A minibinder for the N-terminal domain of DsbD

An exposed protein strand poses a twofold chemical problem: its backbone needs hydrogen-bond partners, while the nonpolar side chains around it need a complementary surface to replace water. The site considered here, on a DsbD N-terminal domain-containing thiol:disulfide interchange protein from Gammaproteobacteria, presented both demands to a 92-residue minibinder. All structures and binding effects described were computed, and none was measured in a laboratory.

Target sequence: MLLALGGMTAAGVHAQGLPGSGGGLLSQQPRFLPVDEAFSFYTSLPEQGIVVVHWTVAPDYYLYREKFAFSLSTGPASQHVPTATLPDGVAHHDEFFGDVEVYYGQVAASLQIPEIMRKGPLTLVIEYQGCSELGLCYPPQRREIELNL

Starting binder: GVTVRILMRFDEDDDLWVLAQRVRMKETFDDEDELRELAEEYARAAIEQLKDMLGDKPVLVKRVIRSEVDGREYHFVARYDPGSGEFEIERQ

Predicted complex (target, then binder):
């Protein structure tokens, strides 16, 4: 993965230690999905001025509501935060972020695109972060999507 | 049992990855080496799964181990070298 952007939080002994009974590392090692499989998404344009970002969250994974961020750019010096609508999530306690709201399964964010920004090239910047219930919280993700409005 | 939670972040100032690890035990622990080795297994699994994202940069592991039985807490700092695949324990 080549993240060119700053600010993304961002890139033993051969005998394995064993809890409780001495099971082997290979048999007890947690398996984590690649981040794009854990949190896959696509965008849709259901009507003029509305962009919807759809995530499919893998079983036993979740996304933080509070870690979603969206911005629109028409060029290097132009950035706008669109009005975003998200559904209610589920309460969750997390050792890293405390009492938070999360999404399992499917979640969609609806974004309102200002009319002035629909008249030329437009980039949507999408930020999100999520974890496996098995214990891995992935770094914050940042994706750029070119919109054809 | 044992619960392990890991958070990965990139530290731009130091140009390295930080792996924040929280280990919670449902029993007391007397063998620090065994517990450290278990925690390293989980950290290595996470690092391996994310290795394309991590690149060749070192990973600084900041680990907190806590017993739910007696409330004792241990803090460890270690450095993971992606070239050797080994952890080097920092002095506490």
């Amino acid at each position: 993965m080549l993240l060119a952007l700053g600010g993304m939080t961002a890139a033993g002994v051969h005998a394995q230690g064993l809890p409780g009974s001495g099971g082997g590392l290979l048999s007890q090692q947690p398996r984590f999905l690649p981040v794009d499989e854990a949190f896959s998404f696509y965008t849709s344009l259901p009507e003029q001025g509305i962009v919807v970002v759809h995530w499919t969250v893998a079983p036993d994974y979740y996304l933080y509501r509070e870690k979603f961020a969206f911005s629109l750019s028409t060029g290097p010096a132009s950035q706008h935060v669109p009005t975003a609508t998200l559904p209610d999530g589920v309460a969750h306690h997390d050792e890293f972020f405390g009492d938070v709201e999360v999404y399992y399964g499917q979640v969609a964010a609806s974004l309102q695109i200002p009319e002035i920004m629909r008249k030329g090239p437009l980039t949507l910047v999408i930020e999100y972060q999520g974890c496996s219930e098995l214990g891995l919280c992935y770094p914050p993700q940042r994706r750029e999507i070119e919109l054809n409005l | 049992g044992v619960t392990v939670r890991i958070l990965m972040r990139f530290d731009e100032d130091d140009d390295l990855w930080v792996l924040a690890q929280r280990v919670r035990m449902k029993e007391t622990f007397d063998d620090e080496d065994e517990l450290r080795e278990l925690a390293e297994e989980y950290a290595r699994a996470a690092i391996e799964q994310l290795k394309d994202m991590l690149g060749d940069k070192p990973v600084l592991v900041k680990r907190v181990i806590r017993s739910e039985v007696d409330g004792r807490e241990y803090h460890f700092v270690a450095r993971y070298d992606p070239g050797s695949g080994e952890f080097e324990i920092e002095r506490q």

In the starting model, the binder's first strand paired through the backbone of I6 and M8 with target G135 and C137. Binder L7 lay against target F96 and F97, binder R5 and R24 formed salt bridges with target D94 and E95 respectively, and the binder's first helix covered target L25, Q29, P30 and F32. Each step altered the best binder so far, called the baseline.

1. F87Q replaced a phenylalanine in the binder's fifth strand that had no lasting contact with the target. The change seemed to hurt predicted binding badly and was dropped. The variant could not be placed reliably on the target, possibly because the aromatic ring had supported the binder's own fold.

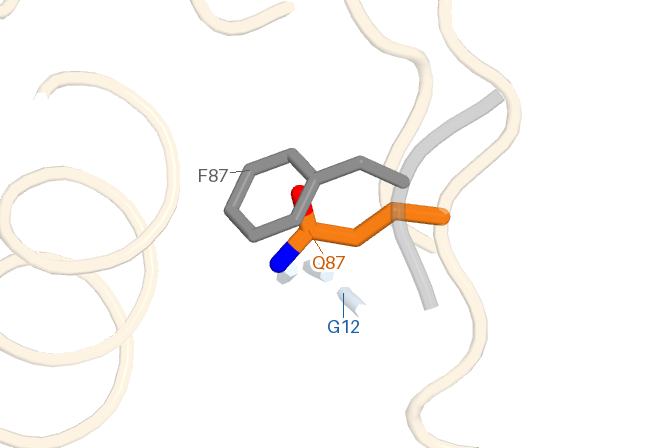
F87Q laid onto the earlier pose near target G12, with the old side chain gray, the new one orange and the target blue. Dashes in these pictures mark polar contacts in a single prediction; the text follows the consensus of the predictions, so the two can differ.

2. A20R lengthened a second-strand residue that had only grazed target F96. The variant gave a predicted affinity gain and became the baseline. The arginine rested against F96, plausibly covering more of the ring than a methyl group could, although the pose and several helix contacts also shifted.

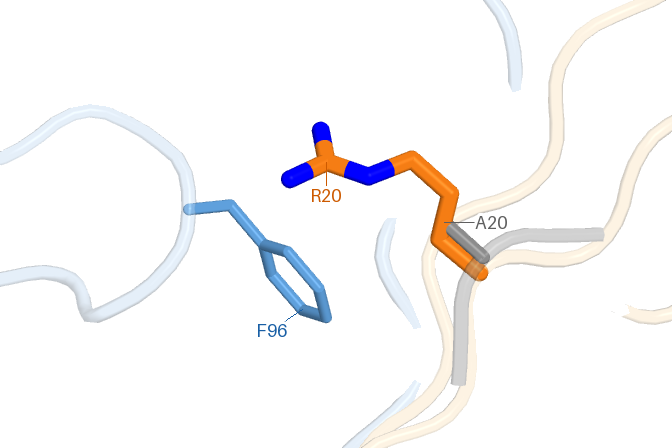
A20R beside target F96.

3. L38A shortened a first-helix residue that had brushed target L25. Introducing it was predicted to raise binding, and it was kept. The alanine made no steady contact, but binder Y42 now met target Q29 and P30, and binder Q49 hydrogen-bonded to the backbone of target F32. Removing bulk may have let the helix settle differently.

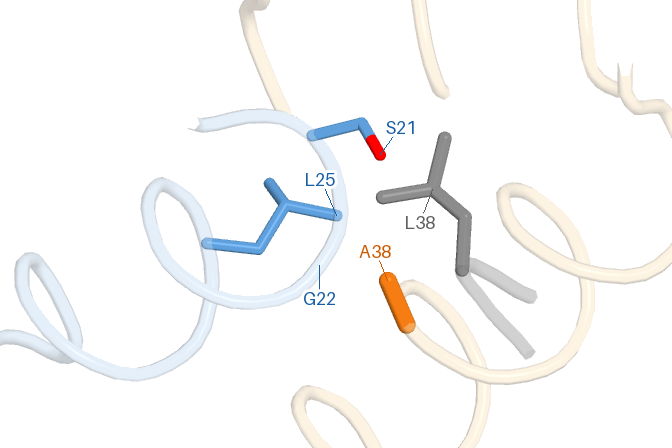
L38A near target S21, G22 and L25, with the old binder laid onto the new pose.

4. R9Y and A45I came together. In the first strand R9 had skimmed target P139, and in the helix A45 had touched target Q29. This variant's modelled bond with the target was stronger than the baseline's, and both changes were retained. Y9 remained marginal, whereas I45 spanned target Q29 and P30. Binder Y42 and A46 reached target F32, and Y42 hydrogen-bonded to the backbone of target L134. Fuller helix packing was a plausible cause, but neither change was tested alone.

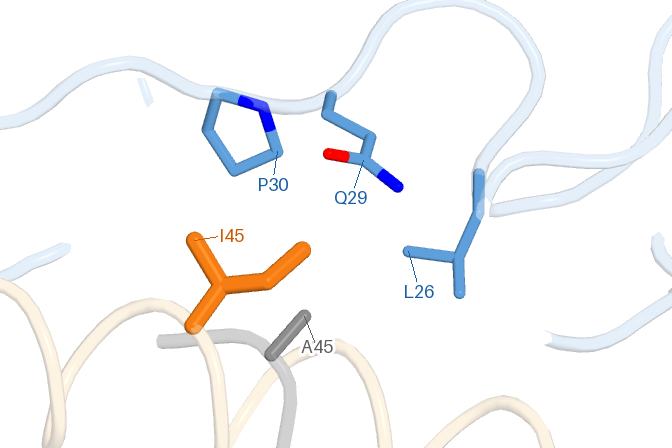
A45I among target L26, Q29 and P30.

5. V4R put a charge at a first-strand position that had rested on target L25. The change appeared to hurt computed binding and was discarded. The arginine left L25 and only grazed target G135, while binder R24 lost its salt bridge to target E95 and binder R5 gained one. A charged group probably suited this leucine patch poorly.

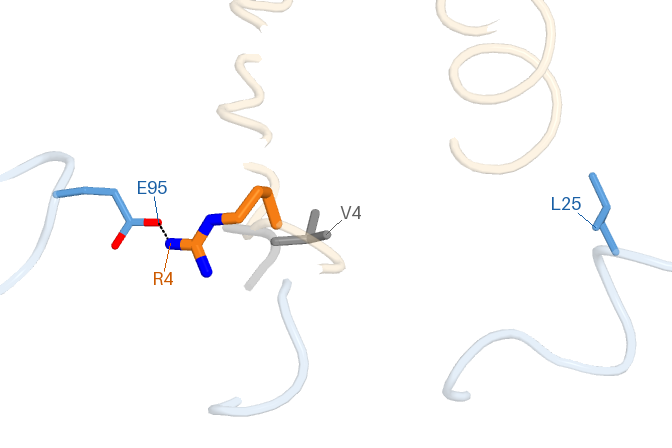
V4R with target L25 and E95.

6. L7F and R22I altered the first and second strands, where L7 had contacted target F96, F97 and C137, and R22 had leaned on F96. The pair gave a large predicted affinity loss and was not kept. F7 retained the aromatic contacts but lost C137, I22 made no steady contact, and binder R20 also left F96. The changes may have spoiled a close fit around the target's rings, though their shares could not be separated.

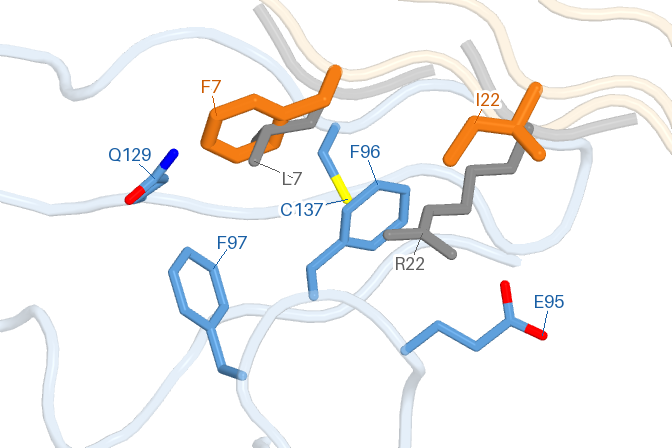
L7F and R22I with target E95, F96, F97, Q129 and C137.

7. Q49F and M53S both lay in the helix. Q49 had hydrogen-bonded to the backbone of target P30 and F32 and touched R31 and F32, while M53 had covered target V35 and P139. Introducing the pair was predicted to lower binding sharply, so the baseline stood. No dependable pose emerged. Phenylalanine lacks glutamine's hydrogen-bonding amide and serine lacks methionine's nonpolar reach, so either could have been responsible.

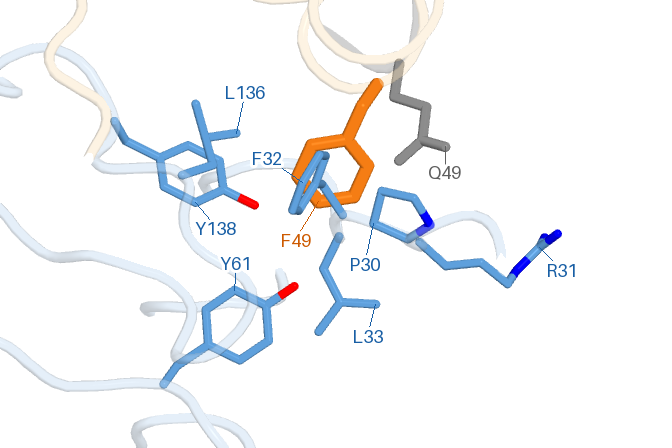
Q49F laid onto the earlier pose, near target P30, R31, F32 and L136.

8. Y9I and L50V replaced a tyrosine that had brushed target P139 and a helix leucine seated on target L136 and Y138. The variant's computed bond with the target was far weaker than the baseline's, and it was set aside. The binder adopted a different pose, with I9 against target F96, F97 and C137, and V50 against target Y138 and P139. These contacts probably reflected disruption of the earlier fit, by either change or both.

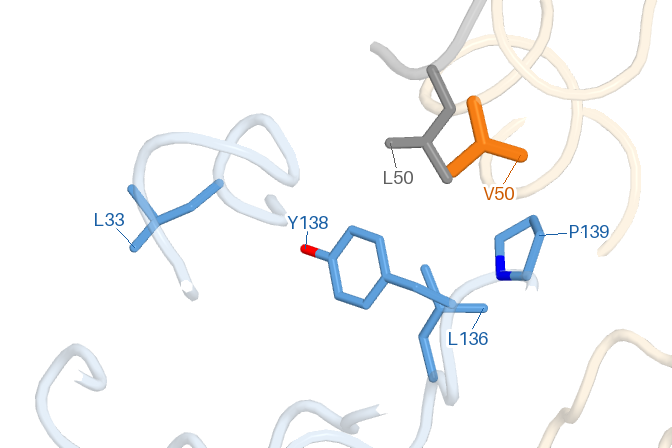
L50V with target L33, L136, Y138 and P139.

9. E27L and E34I removed negative charges from a loop position with no steady target contact and a helix position that had touched target L2 and L3. The changes seemed to do little to predicted binding and were not carried forward. L27 stayed unengaged and I34 met target L25, perhaps exchanging one peripheral contact for another of similar worth.

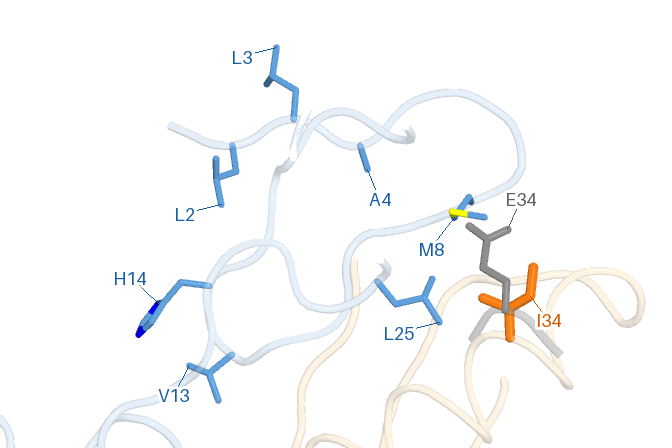
E34I with nearby target residues, including L2, L3 and L25.

10. F29L changed a binder loop residue that had no persistent target partner. The result was approximate parity in predicted affinity, and the baseline remained. The leucine likewise found no partner, and the contacts traded elsewhere as the pose shifted apparently mattered little overall.

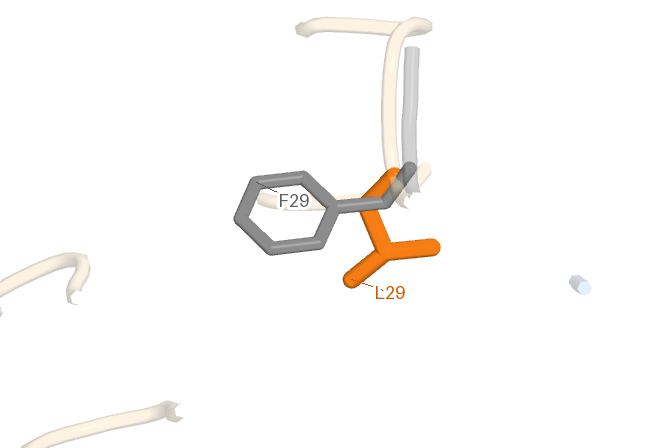
F29L with the old binder laid onto the new pose and no target residue close enough to draw.

11. V4F and R20E replaced the valine lying on target L25 and the arginine lying on target F96. Introducing both was predicted to raise binding, and they entered the baseline. F4 settled against target L26, while E20 only skimmed F96. The larger nonpolar side chain may have outweighed the reduced contact at position 20, but neither effect was isolated. The arginine from step 2 was evidently dispensable in this combination.

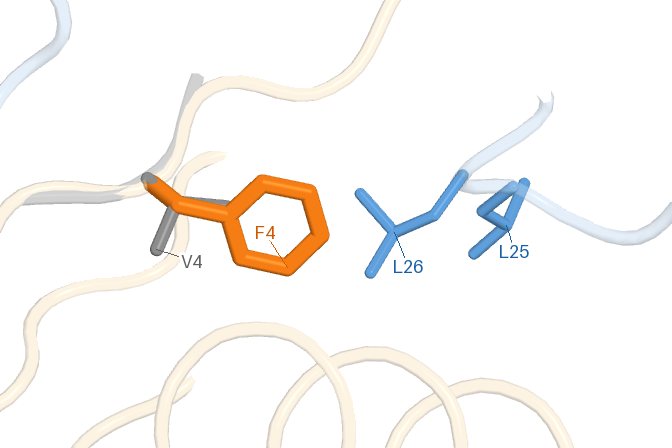
V4F beside target L25 and L26.

12. R5T and E41H altered a first-strand residue touching target F96 and G135 and a helix residue touching target L26. In this variant the predicted bond with the target was much weaker than in the baseline, and neither change survived. Both new residues kept those partners, so their own contacts did not explain the loss. The shifted pose may have contributed, since it parted binder M8 from target L136 and binder R22 from target F96.

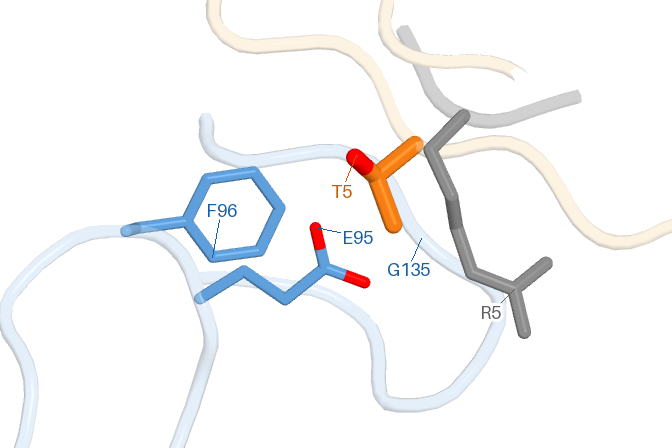
R5T near target E95, F96 and G135, with the old binder laid onto the new pose.

13. V69E added a charge at a binder loop position that had not engaged the target. The change appeared to do essentially nothing to modelled binding and was left out. The glutamate was also unengaged, consistent with a position outside the interface.

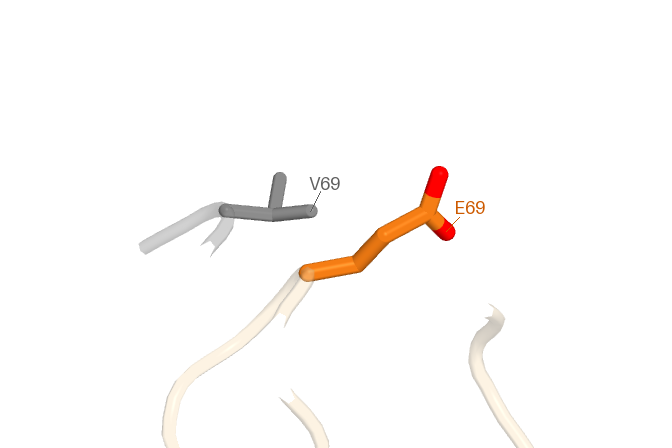
V69E, with no target residue near enough to draw.

14. R63Q neutralized a third-strand residue with no steady target contact. The variant showed a predicted affinity gain and became the baseline. The glutamine found no target partner either, so direct contact could not explain the result. In the shifted pose, binder F4 reached target Q29, binder Y42 reached target L25, and binder R5 hydrogen-bonded to the backbone of target E133, while other contacts lapsed. The effect was presumably indirect.

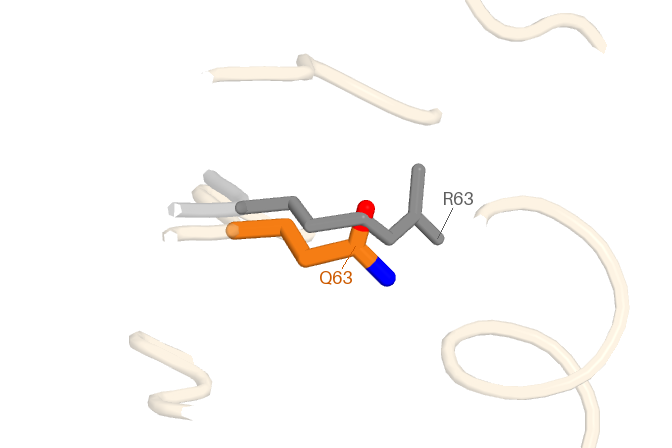
R63Q with the old binder laid onto the new pose and no target residue in range.

15. I6V trimmed the residue that paired with the backbone of target G135 and C137 and lay against target L136. Introducing it was predicted to leave binding about intact, and it was not adopted. Valine preserved all these interactions, probably because it is also a beta-branched residue well suited to a strand.

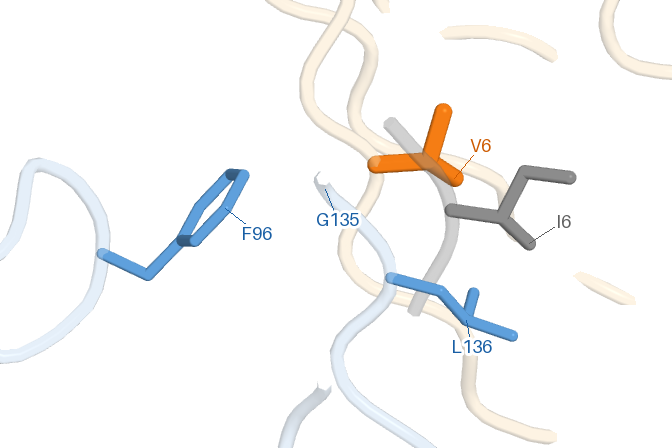
I6V with target F96, G135 and L136.

16. E27G removed a loop side chain that had lightly touched target G6, G7 and H14. The variant's computed bond with the target was about as strong as the baseline's, and the baseline was retained. Glycine made no lasting contact. Together with step 9, this suggested that position 27 contributed little.

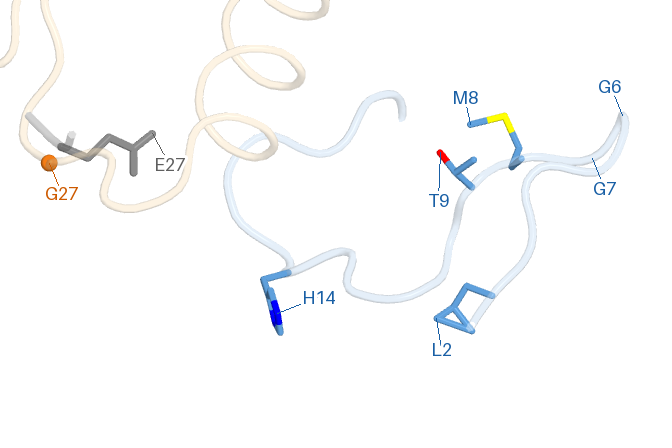
E27G with nearby target residues, including G6, G7 and H14.

The best design was the one reached in step 14, which differed from the start by V4F, R9Y, A20E, L38A, A45I and R63Q. It was predicted to bind far better than the starting binder, and its interface was modelled with confidence.

Final binder: GVTFRILMYFDEDDDLWVLEQRVRMKETFDDEDELREAAEEYARIAIEQLKDMLGDKPVLVKQVIRSEVDGREYHFVARYDPGSGEFEIERQ

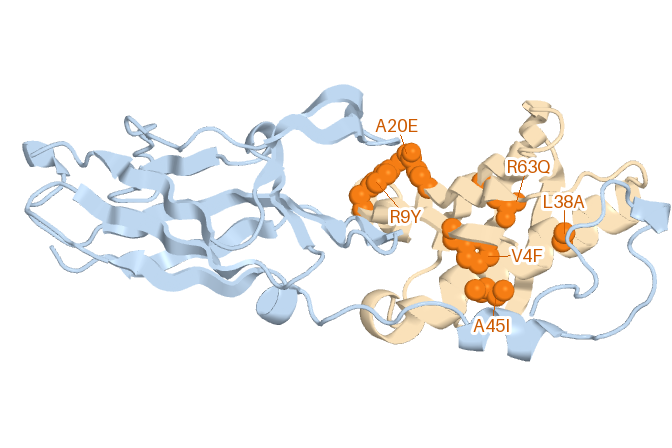
The final complex, with the target pale blue, the binder pale orange and side chains that differ from the start as orange spheres.

The predictions favored a binder whose first strand paired with target G135 and C137 through positions 6 and 8, with isoleucine or valine serving at 6. Beside this pairing, binder L7 covered target F96 and F97, binder R5 and R22 flanked F96, and binder R24 supplied a positive charge for target E95. The target stretch from L25 to F32 was best matched by nonpolar side chains at binder positions 4 and 45, a small one at 38 and a hydrogen-bonding glutamine at 49. Binder L50 and M53 provided nonpolar reach toward target L136 and Y138.

The predictions disfavored arginine at binder position 4 and glutamine in place of binder F87, even though the latter made no steady target contact. They also disfavored the paired changes at binder positions 7 and 22, 49 and 53, 9 and 50, and 5 and 41, without establishing which member of each pair mattered. The changes tried at binder loop positions 27, 29 and 69 were tolerated but offered no predicted advantage.